# Reading a minibinder interface on a DRTGG domain

An arginine stands beside a patch of methionine, leucine and valine side chains on the target, putting a positive charge right next to a greasy surface. The target is a DRTGG domain-containing protein from Bacillota, possibly just one domain of it, and the binder is a 94-residue minibinder.

Target sequence: MLVKEVIDLLNAREIYIANKDVYDKNYDKAFASDLMSDALALLKDESDEILFITGLANVQSLRTAEVLDIDTILFVRGKPLDMSIVDMAKDLEINLFQTDATMFEACGKLYEAGMRR

Starting binder: SLAAMKALLRKEVKEIVIIAFSLVESPRGAPEGVSALIKALKKNKKDIGNPELSRLIDDYIRKLKASGYPGMVKHSLQFIAKLMDIYRKIMNSN

Co-folded model of the target and the binder:
């Protein structure tokens, strides 16, 4: 599923774009969690590109993405992002998107559209 | 080889970060307790064999032993930040 399709499906907002090539990037897998240790444990051996979905709008989510070599995070529930989080995403070259959708709604729509994990 | 060292470091760092985030997220709900986590961290330290990382891990263990729950969270977040700084420098080197 292209990131452009994800944006349209969820009415997502662009918070920070590290590389505009992300709009043409295809994600077949997504993972949603608010527990970073659980995401790390389940994804530690993952070699495929993952769209990471979380409601945890803080430094922990960015550290998790860094460790897992994840380049794109979708924040749910319209959680406001402190400028320090955006600055960290710039340093780590991680794309940040945001949707007003809840975790359940976002996951449901993406799964129906063919996303898996 | 350099590739083999980086692969090992990537694996060990992921395990260390899992431990540290477990303490941040639910130290009271951790069934093994701090002693079991310290044993795991010592194994990761030995397997990596890097002096700078060894000093960082030893300092973290010392702070965990001296701290109550609020201190453990603070130390774990600070540890992850420093760990990832060193990790990134090693992974970006030739």
């Amino acid at each position: 599923m292209l990131v452009k399709e994800v944006i349209d499906l969820l009415n997502a907002r662009e918070i920070y774009i590290a590389n505009k090539d992300v709009y043409d990037k295809n994600y077949d897998k997504a993972f949603a969690s608010d527990l970073m240790s659980d995401a790390l444990a389940l994804l530690k051996d993952e070699s495929d590109e993952i769209l990471f979905i979380t409601g945890l709008a803080n430094v922990q989510s960015l550290r998790t993405a860094e460790v897992l070599d994840i380049d794109t995070i979708l924040f749910v529930r319209g959680k406001p992002l402190d400028m320090s989080i955006v600055d960290m995403a710039k340093d780590l070259e991680i794309n940040l998107f945001q949707t007003d959708a809840t975790m359940f709604e976002a996951c449901g729509k993406l799964y129906e559209a063919g996303m898996r994990r | 080889s350099l590739a083999a060292m980086k692969a090992l470091l990537r694996k060990e760092v992921k395990e260390i970060v899992i431990i540290a985030f477990s303490l941040v997220e639910s130290p009271r709900g951790a069934p093994e307790g701090v002693s079991a986590l310290i044993k795991a961290l010592k194994k990761n330290k030995k397997d990596i064999g890097n002096p700078e990382l060894s000093r960082l891990i030893d300092d973290y263990i010392r702070k965990l032993k001296a701290s109550g729950y609020p201190g453990m969270v603070k130390h774990s977040l600070q540890f992850i930040a420093k760990l990832m700084d060193i990790y990134r420098k090693i992974m970006n080197s030739n």

All structures and outcomes here come from computational prediction, not from lab measurements.

In the starting complex, the binder's helix 1 runs across target M36, L40 and V67, while helix 4 lies along target Q60, E66 and that arginine, R63. Each variant is made from the best design so far, the baseline, and compared with it.

## Helix 4

The variant with L to S at position 77 ranks about level with the baseline. Binder L77 rests against target Q60, whereas the shorter, polar serine finds no lasting partner. That contact therefore seems to contribute little, but removing it brings no gain, and leucine stays.

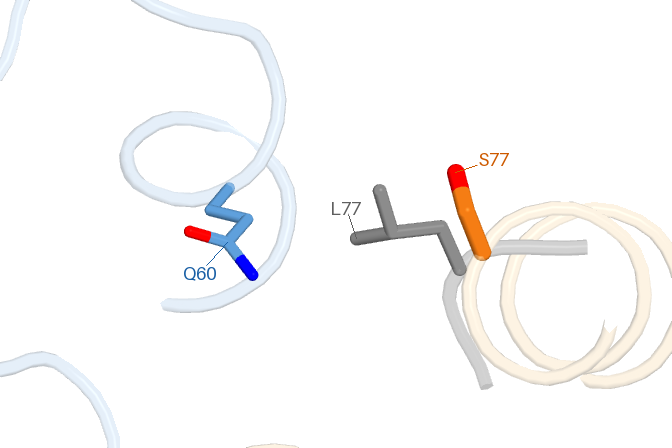
L to S at position 77 beside target Q60, with the old side chain in gray, the new one in orange and target residues in blue. Each close-up shows one of several predicted models, with close polar atoms joined by dashes; the text follows the consensus of the predictions, so the two can differ.

R to N at position 88 is predicted to destabilize the complex severely. Binder R88 forms a salt bridge with target E66, although it also sits near the like charge of target R63. With asparagine, the model cannot place the binder reliably. A short, neutral amide cannot replace the ion pair, which probably matters more than any repulsion relieved.

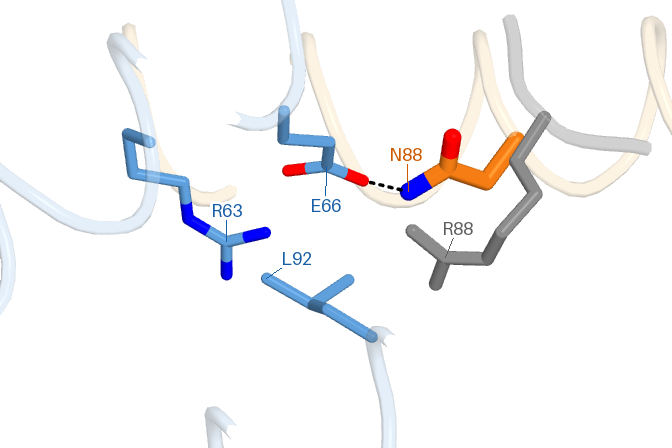
R to N at position 88, shown with target R63, E66 and L92.

With A to Y at position 81, the design scores below the baseline. The alanine only grazes target R63. Tyrosine lies against it, but binder F21 loses its own contact with that arginine. The bulky ring may disturb the neighboring packing, so an added contact need not be a net gain.

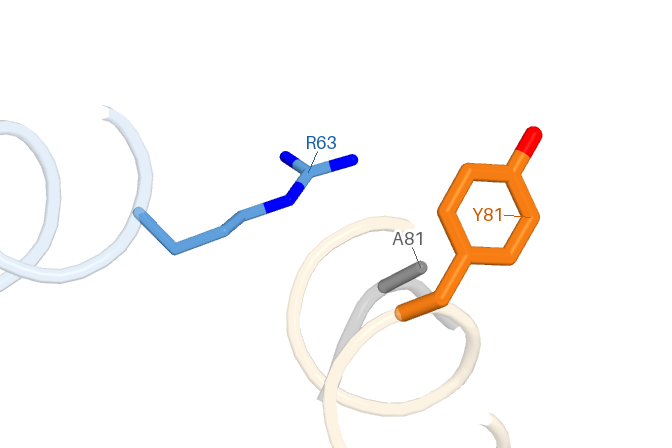
A to Y at position 81, next to target R63.

## The binder's loop positions

G to K at position 33 ranks worse than the baseline. Neither residue holds a contact with the target, yet binder V17 loses target V67, and binder F21 and I80 both lose target R63. Glycine allows backbone angles that other residues disfavor, so the mutation may reshape the loop and shift the helices indirectly.

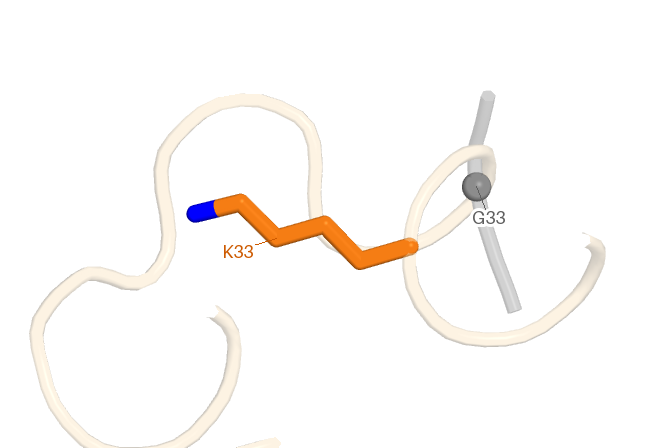
G to K at position 33, with the old binder laid onto the new pose and no target residue near enough to draw.

P to K at position 31 leaves predicted binding essentially unchanged. Proline makes no persistent contact with the target here, and neither does lysine. This loop position apparently accepts a more flexible, charged residue without benefiting from it. The starting design is still the baseline.

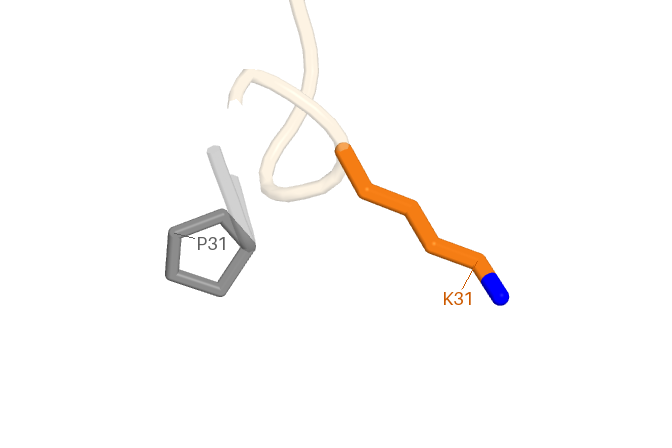
P to K at position 31, with no target residue close enough to show.

## The middle of helix 1

V to W at position 17 makes the design much less likely to bind, by the model. Binder V17 sits against target L40 and V67, in the hydrophobic part of the site. The tryptophan variant has no dependable docked arrangement to inspect. A reasonable guess is that the broad, rigid indole cannot fit where the small valine does.

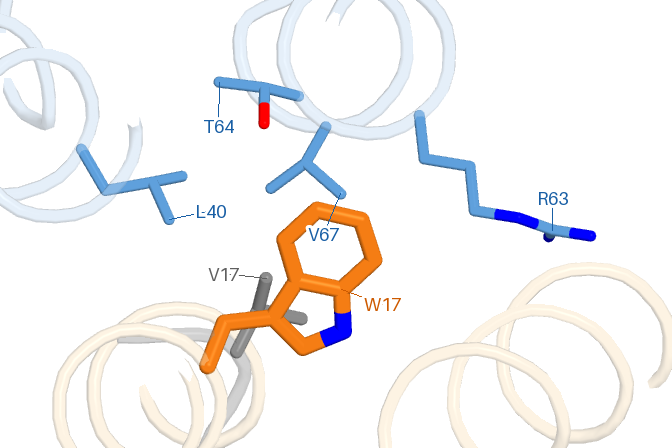
V to W at position 17 among target L40, R63, T64 and V67.

The variant carrying F to K at position 21 scores far below the baseline. The phenylalanine ring spreads over target M36, S37, L40, Q60 and R63, and with lysine the binder's placement becomes uncertain. Partly burying a positive charge among nonpolar side chains, close to target R63, is plausibly the cost.

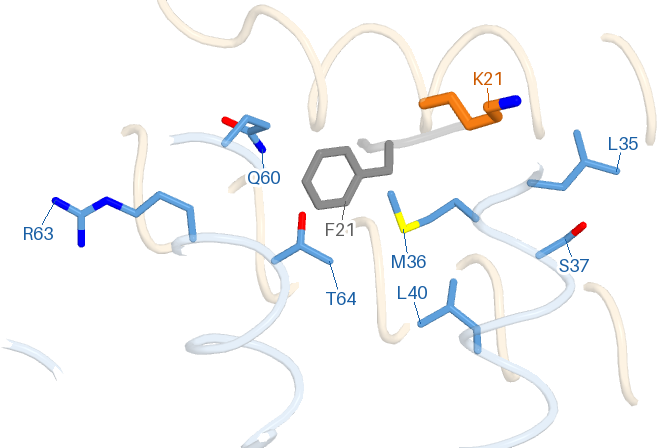
F to K at position 21, surrounded by target L35, M36, S37, L40, Q60, R63 and T64.

F to T at position 21 ranks about the same as the baseline. Threonine still touches target M36, S37 and L40, though it no longer reaches Q60 or R63. Nearby, binder E25 gains packing with target M36, and binder I18 loses target A41. The aromatic ring thus looks dispensable, which points to charge as the likelier problem with lysine. Phenylalanine is retained.

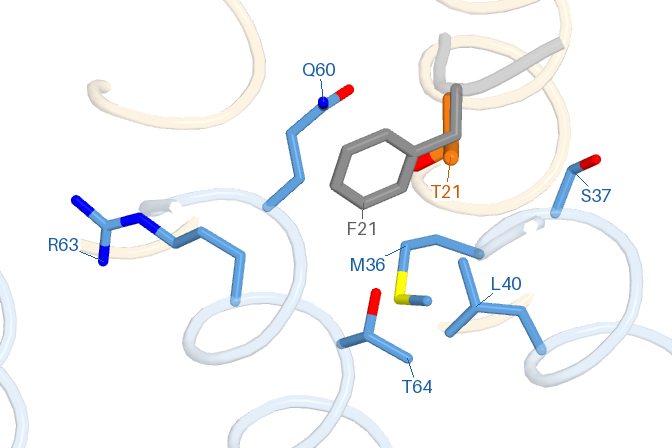
F to T at position 21, with target M36, S37, L40, Q60, R63 and T64.

## The charged flanks of helix 1

R to G at position 10 is predicted to impair binding. Binder R10 makes a salt bridge with D69, in a target loop, and glycine has no side chain to engage anything there. Losing the ion pair is the simplest explanation, though glycine's tendency to loosen helices could also contribute.

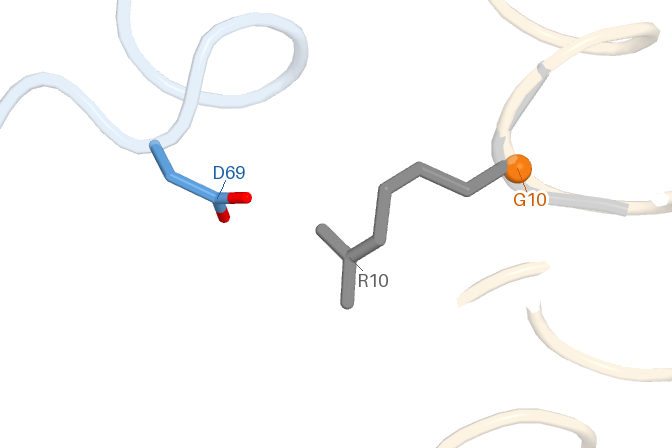
R to G at position 10, opposite target D69.

For E to K at position 25, the ranking is far worse than the baseline's. Binder E25 leans on target L35 and hydrogen bonds to the backbone of M36 and S37, as well as to the S37 side chain. The lysine variant yields no trustworthy pose. A carboxylate accepts hydrogen bonds from backbone amides, while lysine's ammonium group only donates them, so the chemistry appears mismatched.

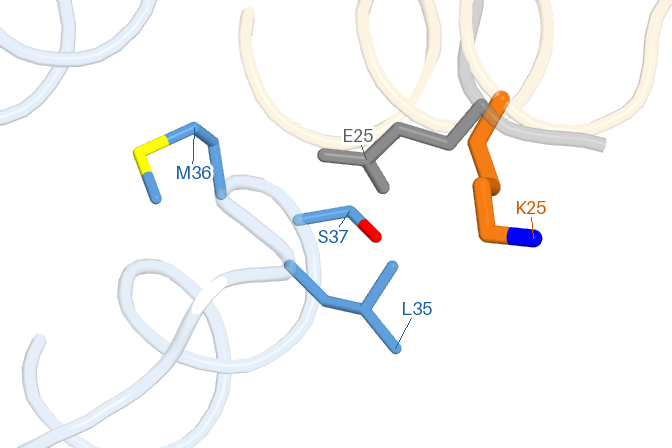
E to K at position 25 near target L35, M36 and S37, with the variant laid onto the earlier design's pose.

E to T at position 25 also scores far below the baseline. The model again fails to settle on a complex, so there are no new contacts to compare. Since threonine is neutral, charge reversal alone cannot account for both results. Its hydroxyl probably lacks the reach and charge to reproduce glutamate's hydrogen bonds with target M36 and S37.

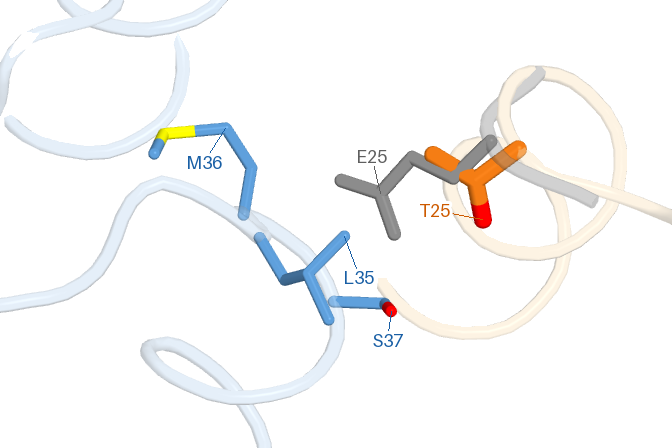
E to T at position 25, with the variant overlaid on the earlier design's pose beside target L35, M36 and S37.

## Along the binding face of helix 1

V to M at position 17 is predicted to stabilize the complex greatly, and this variant becomes the baseline. Methionine keeps valine's contacts with target L40 and V67 and also reaches R63. Around it, binder V13 and Y87 now meet target V67, and binder K14 meets target L68. Target R63 loses its contacts with binder F21 and I80, and is no longer close to the like charge of binder R88.

A long, unbranched, flexible side chain seems to fill room that valine leaves empty and that tryptophan cannot adapt to. The wider repacking and eased repulsion may both be part of the gain.

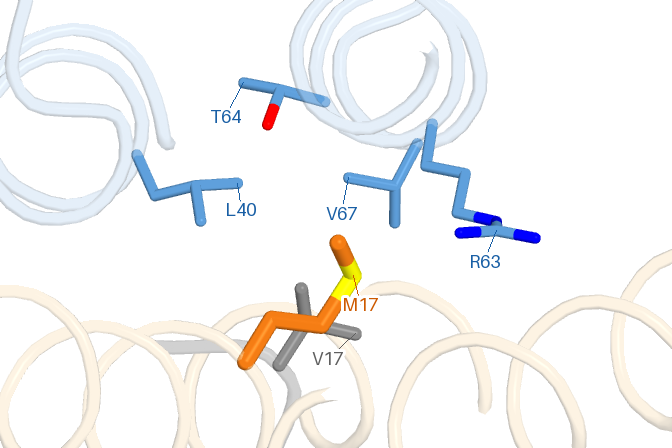
V to M at position 17 among target L40, R63, T64 and V67.

On this M17 baseline, I to A at position 18 ranks worse. Binder I18 covers target L40 and A41, while alanine only brushes S37 and L40. Alanine suits a helix well, so the loss more likely comes from reduced hydrophobic coverage than from a weakened binder fold.

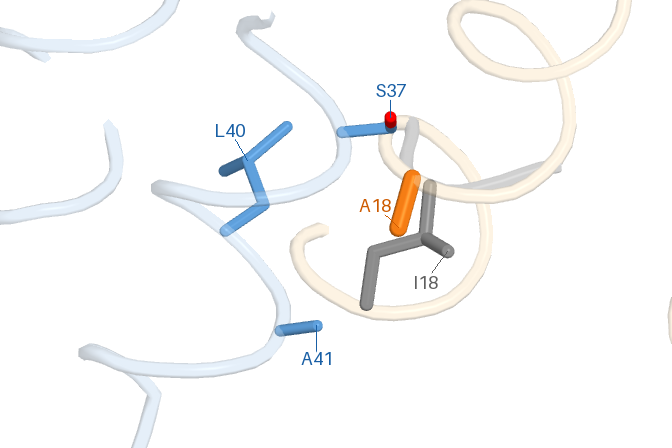
I to A at position 18, facing target S37, L40 and A41.

K to Y at position 14 leaves the design less likely to bind, by the model. Binder K14 lies along target K44, V67 and L68 and hydrogen bonds to the K44 backbone. Tyrosine keeps those neighbors but drops the hydrogen bond. In addition, binder M17 loses target L40 and V67, and binder V13 loses V67. The ring may be propping the helix away from the hydrophobic patch.

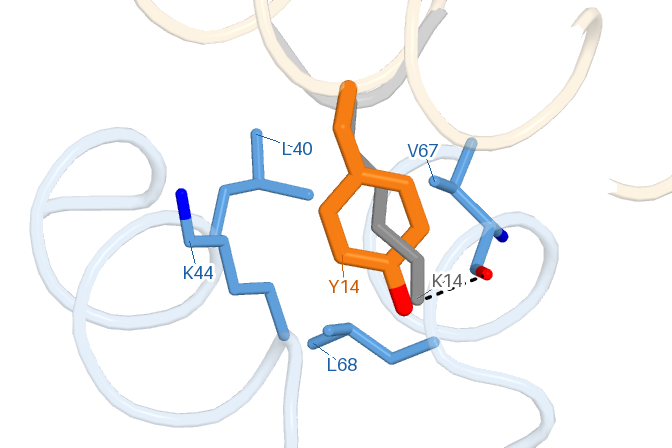
K to Y at position 14, with target L40, K44, V67 and L68.

E to R at position 25 is predicted to impair binding heavily. In place of glutamate's hydrogen bonds to target M36 and S37, there is no well-defined complex at all, even with M17 in the binder. Arginine has ample length, but its guanidinium is a donor. Together with lysine and threonine, it suggests that this spot needs a negatively charged acceptor with enough reach.

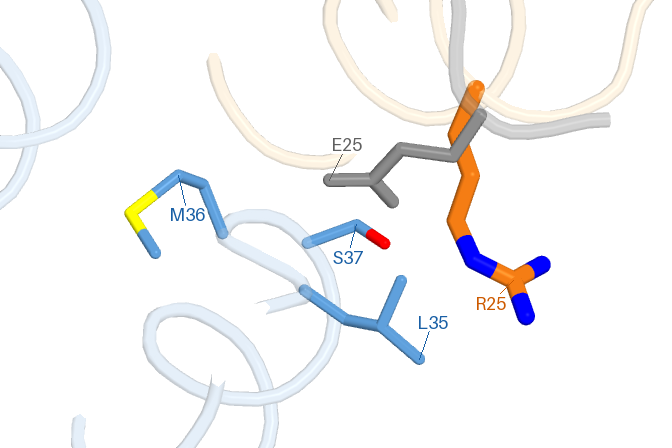
E to R at position 25 by target L35, M36 and S37, with the variant superimposed on the earlier design's pose.

The variant with K to I at position 14 scores above the baseline and replaces it, carrying both I14 and M17 forward. Isoleucine stays against target K44 and V67 and trades L68 for L40. Lysine's hydrogen bond to the target K44 backbone goes, but binder R10 now makes one there. Binder V13 loses target V67.

A compact aliphatic residue probably suits this patch better than a positive charge beside target K44. Unlike tyrosine, it also leaves the contacts of binder M17 intact, which may explain why the two mutations fare differently.

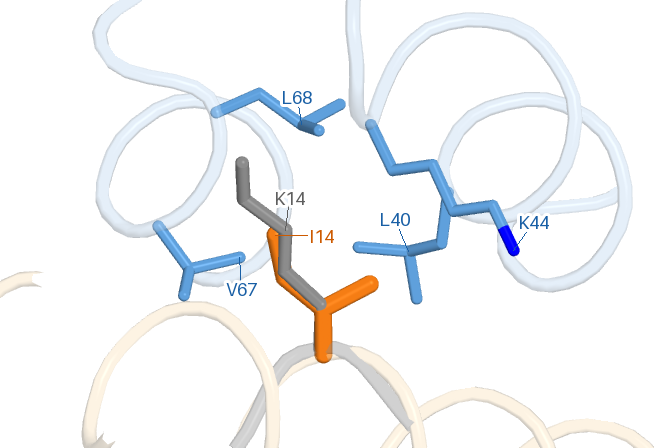
K to I at position 14, with target L40, K44, V67 and L68.

F to H at position 21 makes no appreciable difference to the ranking, so the baseline keeps phenylalanine. Histidine holds on to target M36, S37 and Q60 but gives up L40, and a salt bridge appears between binder E15 and target K44. These changes may offset each other, or both may be minor. As with threonine, a polar but mostly uncharged residue seems acceptable here.

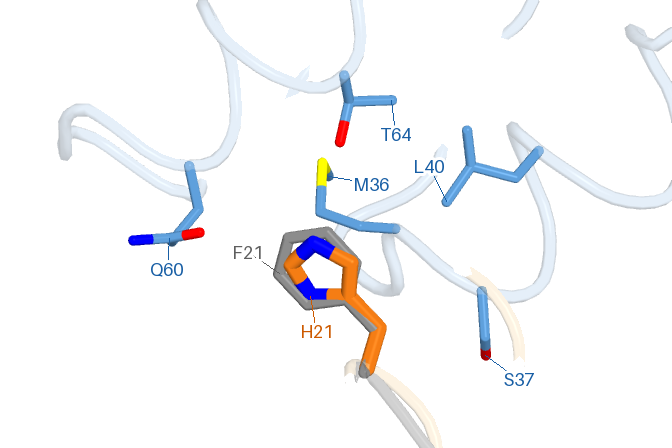
F to H at position 21 amid target M36, S37, L40, Q60 and T64.

## The interface as a whole

The best design combines V to M at position 17 with K to I at position 14. It ranks far better than the start, and its interface is predicted with confidence.

Final binder: SLAAMKALLRKEVIEIMIIAFSLVESPRGAPEGVSALIKALKKNKKDIGNPELSRLIDDYIRKLKASGYPGMVKHSLQFIAKLMDIYRKIMNSN

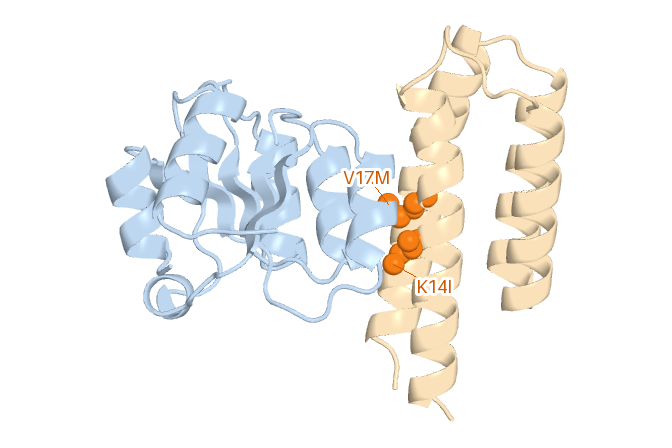
The whole final complex, with the target in pale blue, the binder in pale orange and the side chains that differ from the start as orange spheres.

The predictions favor a hydrophobic center on helix 1, fitted to target L40 and V67. That means a compact aliphatic residue at binder position 14, flexible methionine at 17, and isoleucine rather than alanine at 18. Shape appears to count as much as greasiness, since tyrosine at 14 ranks worse and tryptophan at 17 far worse. From helix 4, binder M84 and Y87 also touch target V67, though no variant tests them.

Around that center, the model favors specific polar partners: binder E25 accepting hydrogen bonds from target M36 and S37, binder R88 pairing with target E66, and binder R10 pairing with target D69. The replacements tried at 25 and 88 carry large predicted penalties, and glycine at 10 a more moderate one.

There is more freedom at binder positions 31 and 77, and at 21, which accepts threonine or histidine. The predictions argue against lysine at 21, a bulky tyrosine at 81, and exchanging the loop glycine at 33 for lysine. Overall, they favor filling the hydrophobic patch with well-fitting, nonaromatic side chains at 14, 17 and 18 while keeping the charged anchors in place.